Biochemist: This site on ImmR, an HTH-type transcriptional regulator from Pelotomaculum, mixes greasy helical surfaces with charged side chains. How does a minibinder bury the former while accommodating the latter?

The target is: MTLGRRLKKARESRELTQVELGRLIGVTDATINRYEKDLRSPDPSTLKKLASVLETSVDYLLETTKGPDHDFEQLWPEGIKVLRRAHNKLSDTERERMLRLINAFIKEAEDEAEKGKK

The starting binder is: SDEEDDDEFISRLERILRRLLKLLKRNGVKDKKKIQQVFEMVAKVIEAFMDGDDGAEKVVKELFEFIAKIL

In silico complex, binder last:
Amino acid sequence: MTLGRRLKKARESRELTQVELGRLIGVTDATINRYEKDLRSPDPSTLKKLASVLETSVDYLLETTKGPDHDFEQLWPEGIKVLRRAHNKLSDTERERMLRLINAFIKEAEDEAEKGKK
Amino acid sequence: SDEEDDDEFISRLERILRRLLKLLKRNGVKDKKKIQQVFEMVAKVIEAFMDGDDGAEKVVKELFEFIAKIL
């Protein structure tokens, strides 16, 4: 996965348009589009701004030496097998319930982390 | 088709779990063994759902308590 594809994935996970991301870091939407298509590479200071706004790391955006998503796959190598088994075993209703429960749990953990900072 | 639905479920769950990884890292949890333990407990939650019963609530509680300790 290229830098441009990682940038696009991070932007979309934050539900930002190219225009909105450009406004937040001080470039045009055309410049964001060029970054995402790998037609132009952001300089180091722009990468730091992108990582900050997108709540990711420069290392994730530049992860060409370790391959895409290597942290997740290295930390949990059996994960895809577990996810595939869950898909095959669970009904649509059960899958939605599990997604809601896990999402609610992570939301609760995020809220507790915020309280600890106050 | 059904294959597209398969990719959607797995993709949605992966996004949720990557959000958990991001939460841990942003709060200073960088020890690979602790992060691996968190995801092993996530696997236990998912397996409890596959077994179809009450064990899932207990495992979710244990996972939350462990994460609260390390945050």

Structural biologist: We can compare each mutant with its parent, the best design so far. All the complexes are modelled, so the binding outcomes are predictions, not measurements.

Biochemist: What does D6N/L13Y/F64L do?

Structural biologist: Binder D6 touches target H87, L13 touches target L83 and L99, and F64 meets target F105, E108 and A109. The modelled interaction stays about the same. Y13 adds target M98, I102 and a hydrogen bond to the L99 backbone, but its neighbours lose contacts, perhaps cancelling the gain.

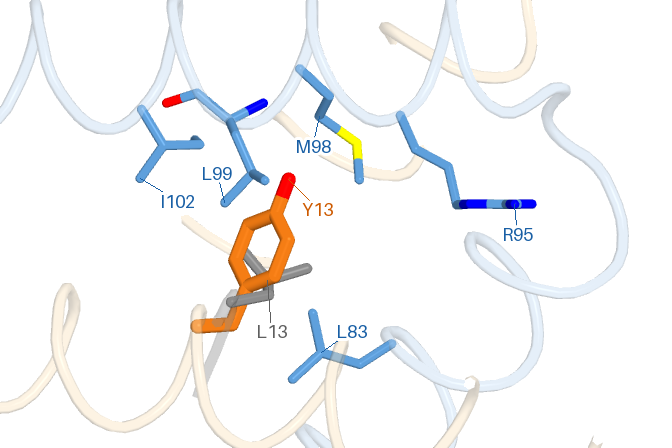
L13Y near target L83, M98, L99 and I102, with the old side chain gray, the new orange and target residues blue. Here and below, any dashes link polar atoms that lie close in one sampled model; some don't hold up in repeat predictions, and the text doesn't count them.

Biochemist: And M50I, in helix 2?

Structural biologist: The methionine lies against target R85, A86, K89 and L90. Predicted strength hardly moves, and isoleucine reaches the same residues.

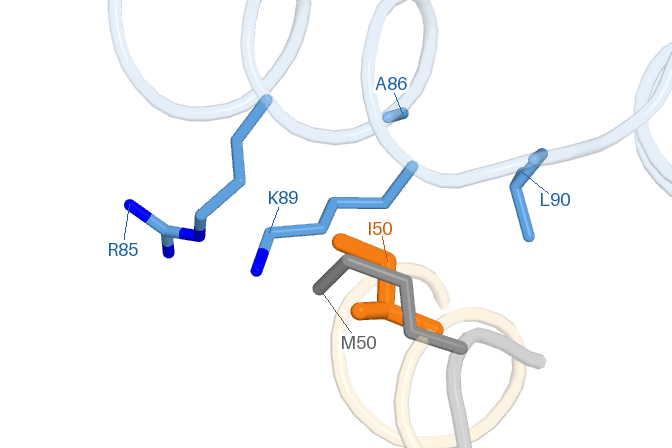
M50I beside target R85, A86, K89 and L90.

Biochemist: What about L23F?

Structural biologist: This helix 1 leucine meets target A109 and E110. The modelled interaction holds steady, although the ring also reaches target A113.

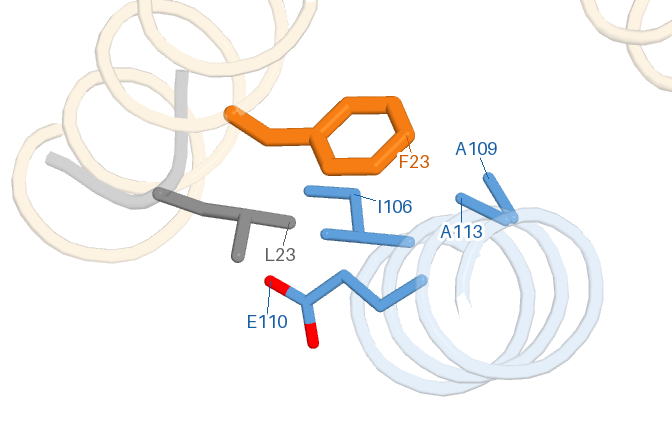
L23F with target I106, A109, E110 and A113.

Biochemist: How does D6P fare?

Structural biologist: The aspartate rests on target H87, early in helix 1. Little changes in predicted binding. Proline keeps that contact and is probably tolerated because it lies near the helix's start.

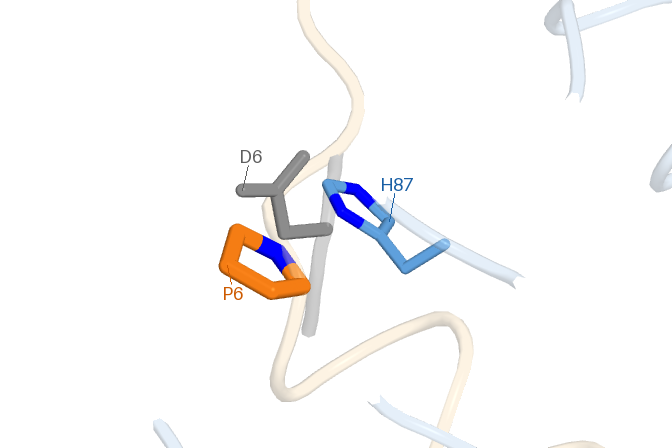
D6P next to target H87.

Biochemist: And I10V/R12H/K25R?

Structural biologist: Binder I10 touches target I80, L83 and R84, while R12 and K25 form salt bridges with target E96 and D71, respectively. The modelled interaction is about as strong as before. Valine loses I80, histidine loses the E96 bridge and arginine keeps D71, suggesting that the lost contacts are dispensable here.

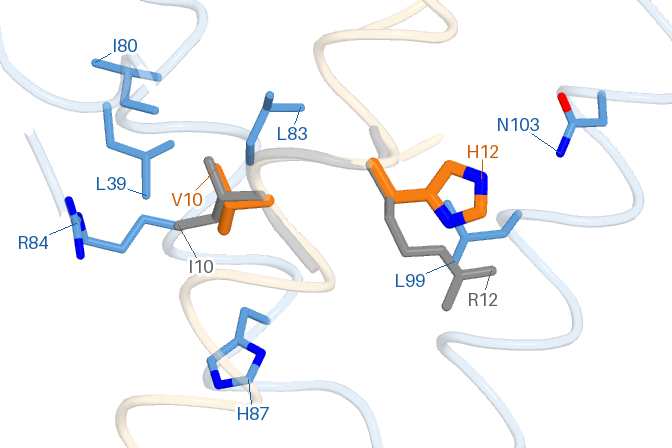
I10V and R12H near target I80, L83, R84 and L99, with the old binder laid onto the new pose.

Biochemist: What happens with I16L?

Structural biologist: The isoleucine, midway along helix 1, contacts target I102, N103 and I106. The modelled interaction gets stronger, and this mutant becomes the parent. Leucine adds target L99, while binder L13 gains target I102 and binder L20 gains target F105. Moving the branch away from the backbone probably lets this hydrophobic face settle more snugly.

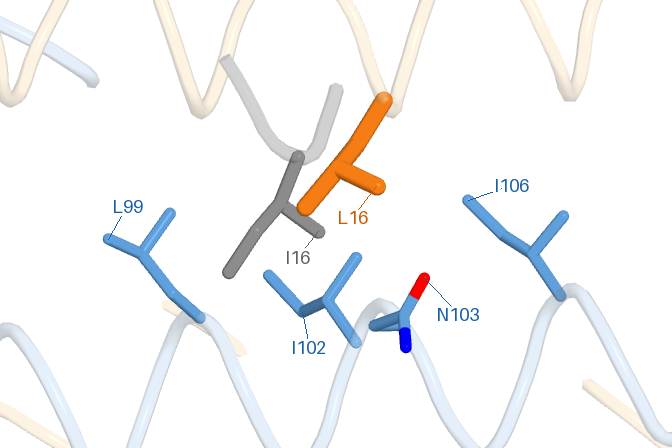
I16L among target L99, I102, N103 and I106.

Biochemist: What about E4S/R19D/L20R?

Structural biologist: Binder E4, in a loop, only grazes target K8. Binder R19 hydrogen-bonds to target N103, touches I106 and pairs with E110, while binder L20 covers target F105 and I106. Here the modelled interaction gets much weaker. S4 and D19 make no lasting contact, and R20 takes over the old arginine's partners but leaves F105. Lost hydrophobic cover and an acid near target E110 could both contribute.

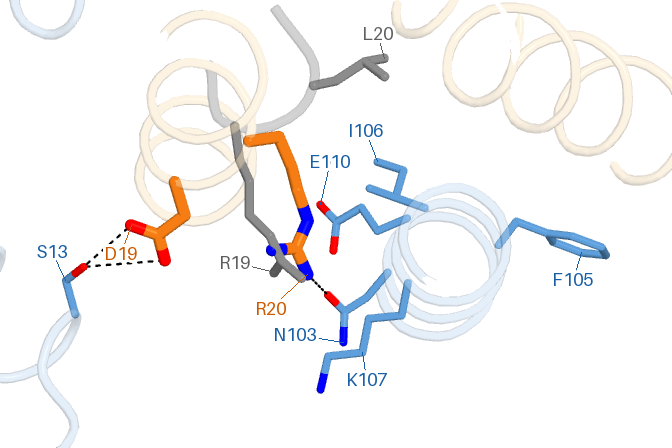
L20R and R19D near target N103, F105, I106 and E110.

Biochemist: And L23F on this parent?

Structural biologist: The leucine still touches target A109 and E110. Again, predicted strength is essentially unchanged. The ring gains target A113 as binder L71 loses it, which looks like a trade.

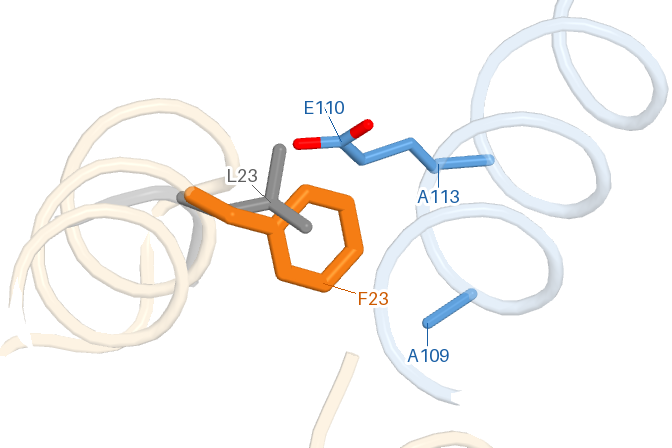
L23F beside target A109, E110 and A113.

Biochemist: What does E14I do?

Structural biologist: This helix 1 glutamate leans on target L83. The modelled interaction stays level. Isoleucine keeps that contact and finds no new partner.

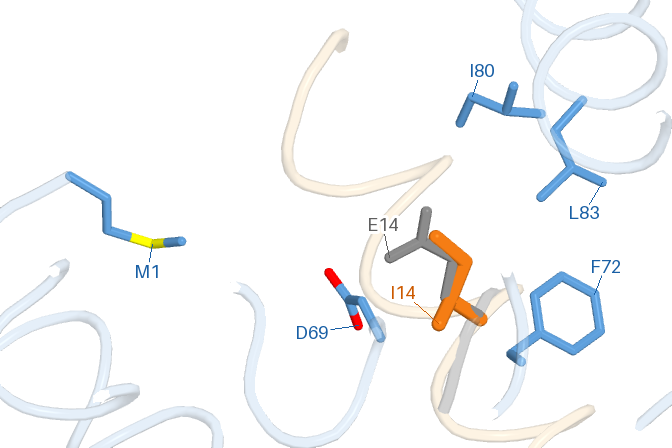
E14I with target F72, I80 and L83.

Biochemist: How about I10H/K32Q/L71F?

Structural biologist: Binder I10 touches target L83, R84 and H87, K32 in helix 2 meets target L75, and terminal L71 meets target A113. The modelled interaction weakens. Histidine retains only L83, glutamine lets go of L75, and phenylalanine keeps A113. Reduced packing at positions 10 or 32 may be responsible.

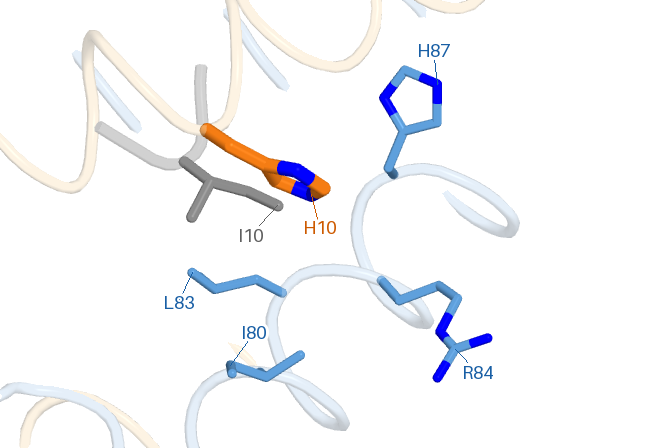
I10H near target I80, L83, R84 and H87.

Biochemist: And S11L?

Structural biologist: The serine, in helix 1, just brushes target M1 and K9. Predicted binding is much the same. Leucine finds no stable partner, so it probably points away from the interface.

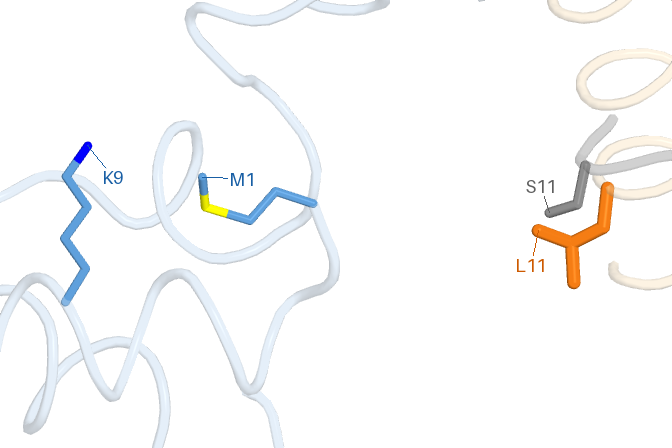
S11L with target M1 and K9.

Biochemist: What comes of I10V/L13M/K22R?

Structural biologist: Binder I10 contacts target L83, R84 and H87, L13 contacts target L83, L99 and I102, and K22 has no regular partner. The modelled interaction gets much stronger, making this the parent. Valine gives up H87, methionine adds target M98, and arginine lies against target P68 and forms a salt bridge with D69. Binder R18 and K25 also gain hydrogen bonds to that target loop's backbone. Flexible hydrophobic filling and loop anchoring are both plausible causes, but no substitution is isolated.

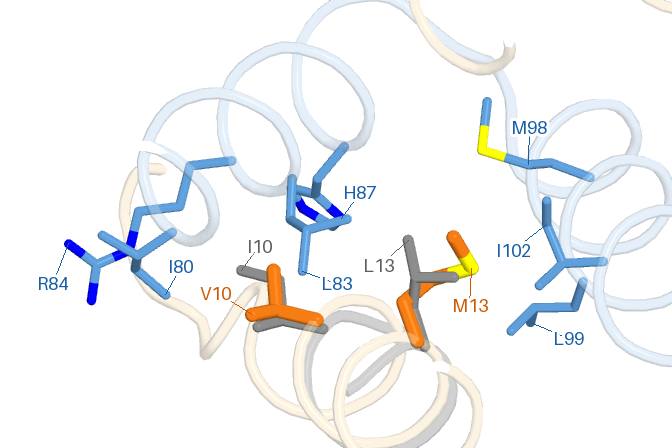
L13M and I10V among target L83, R84, M98, L99 and I102.

Biochemist: What about K32R?

Structural biologist: The lysine rests against target L75. No real change appears in the modelled interaction. Arginine keeps the contact, presumably through its similar aliphatic stem.

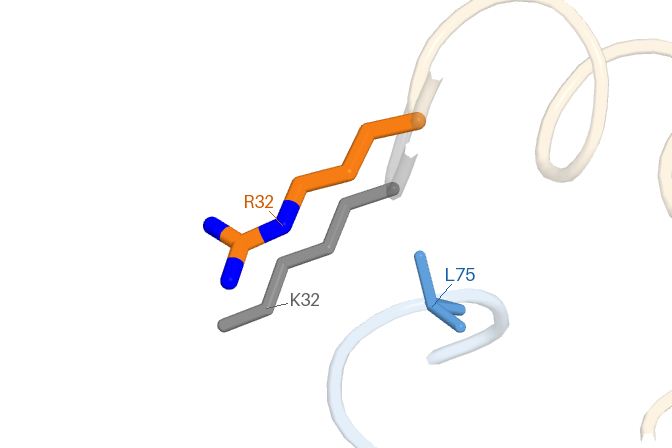
K32R beside target L75.

Biochemist: And E3D/E14A/F64Y?

Structural biologist: Binder E3, in a loop, has no settled contact. E14 now touches target F72, and F64 in helix 3 spans target F105, E108, A109 and E112. The modelled interaction becomes far weaker. D3 stays free, alanine loses F72, and tyrosine loses A109 and E112. Contacts with target P68 and D69 also slip. The shortened side chain at 14 or the added hydroxyl at 64 may disturb the fit.

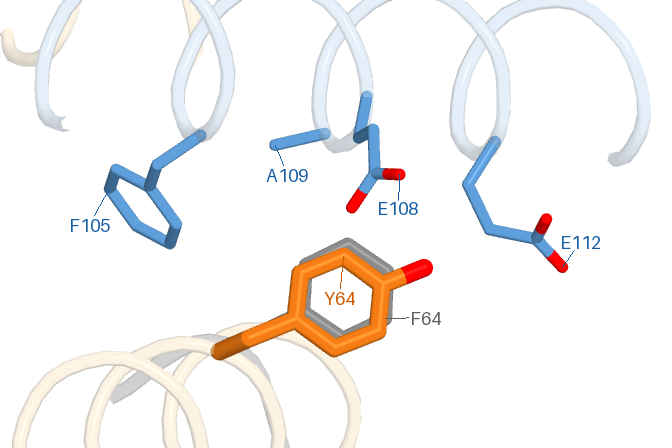
F64Y with target F105, E108, A109 and E112.

Biochemist: How does E14A/A56L/F64Y compare with the parent?

Structural biologist: Binder E14 and F64 start with those same partners, and A56 in helix 3 skims target L101. This mutant's modelled interaction is weaker. Leucine still only skims L101, alanine makes only glancing contacts, tyrosine again loses A109 and E112, and the hold on target D69 loosens. That casts suspicion on the shared E14A/F64Y pair without separating the two.

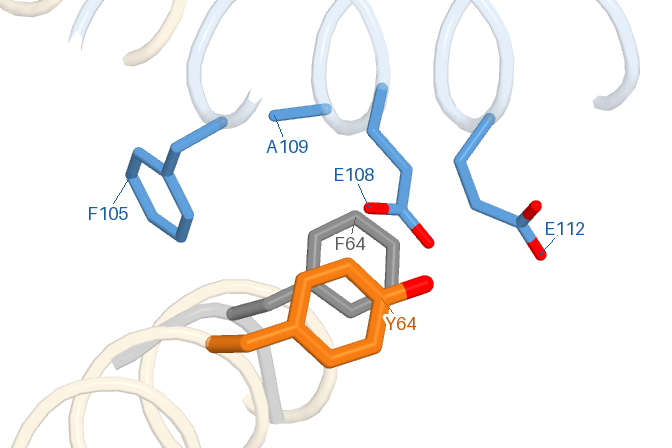
F64Y near target F105, E108, A109 and E112.

Biochemist: What does L21I/I35V/V42I do?

Structural biologist: Binder L21 touches target D69, F72 and L75. In helix 2, I35 meets target L75 and V42 meets target W76. The modelled interaction weakens sharply. Both helix 2 positions keep their partners, but I21 retains only L75, and binder R22 loses target P68 and its D69 salt bridge. Branching near the backbone at 21 may be the cause, though that substitution is not tested alone.

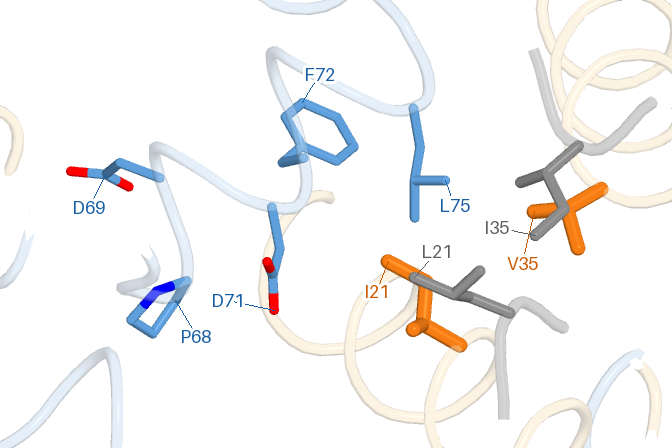
L21I and I35V near target P68, D69, F72 and L75.

Biochemist: Which design comes out best overall?

Structural biologist: The one carrying I10V/L13M/I16L/K22R, whose modelled interaction is far stronger than the starting binder's and whose interface is confidently predicted: SDEEDDDEFVSRMERLLRRLLRLLKRNGVKDKKKIQQVFEMVAKVIEAFMDGDDGAEKVVKELFEFIAKIL

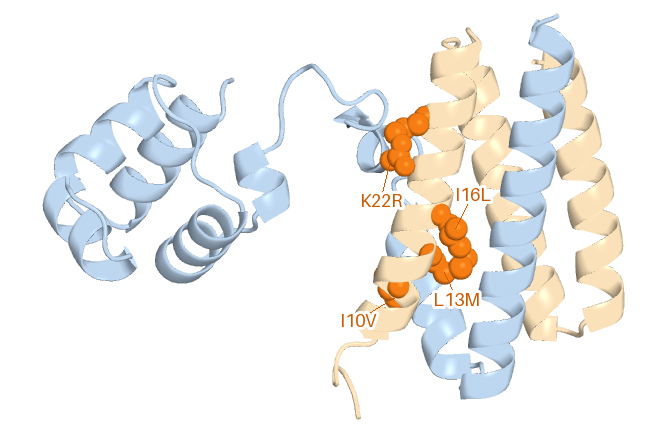
The final complex, with the target pale blue, the binder pale orange and side chains that differ from the start as orange spheres.

Biochemist: So what does this target want from a binder?

Structural biologist: The predictions favor a hydrophobic helix 1 face against target L83, M98, L99, I102, F105 and I106. Leucine at binder position 16 is the only gain traced to a single substitution. The best design pairs it with valine at 10, methionine at 13 and leucine at 20. Binder F9, F39 and F49 add aromatic packing, though they are never varied.

Around that face, the predictions favor positive partners for the target's acids: binder R18, R22 and K25 near target D69 and D71, and binder R19 near target E110. They also favor keeping binder L21 and E14 against target F72, a long side chain at 32 against target L75, and a nonpolar one at 64 against target F105.

Extra hydrophobic bulk at 11 or 23 brings no predicted benefit. The changes to avoid, each seen only in combinations, are histidine at 10, an acid at 19, charge at 20, isoleucine at 21, glutamine at 32 and the E14A/F64Y pair.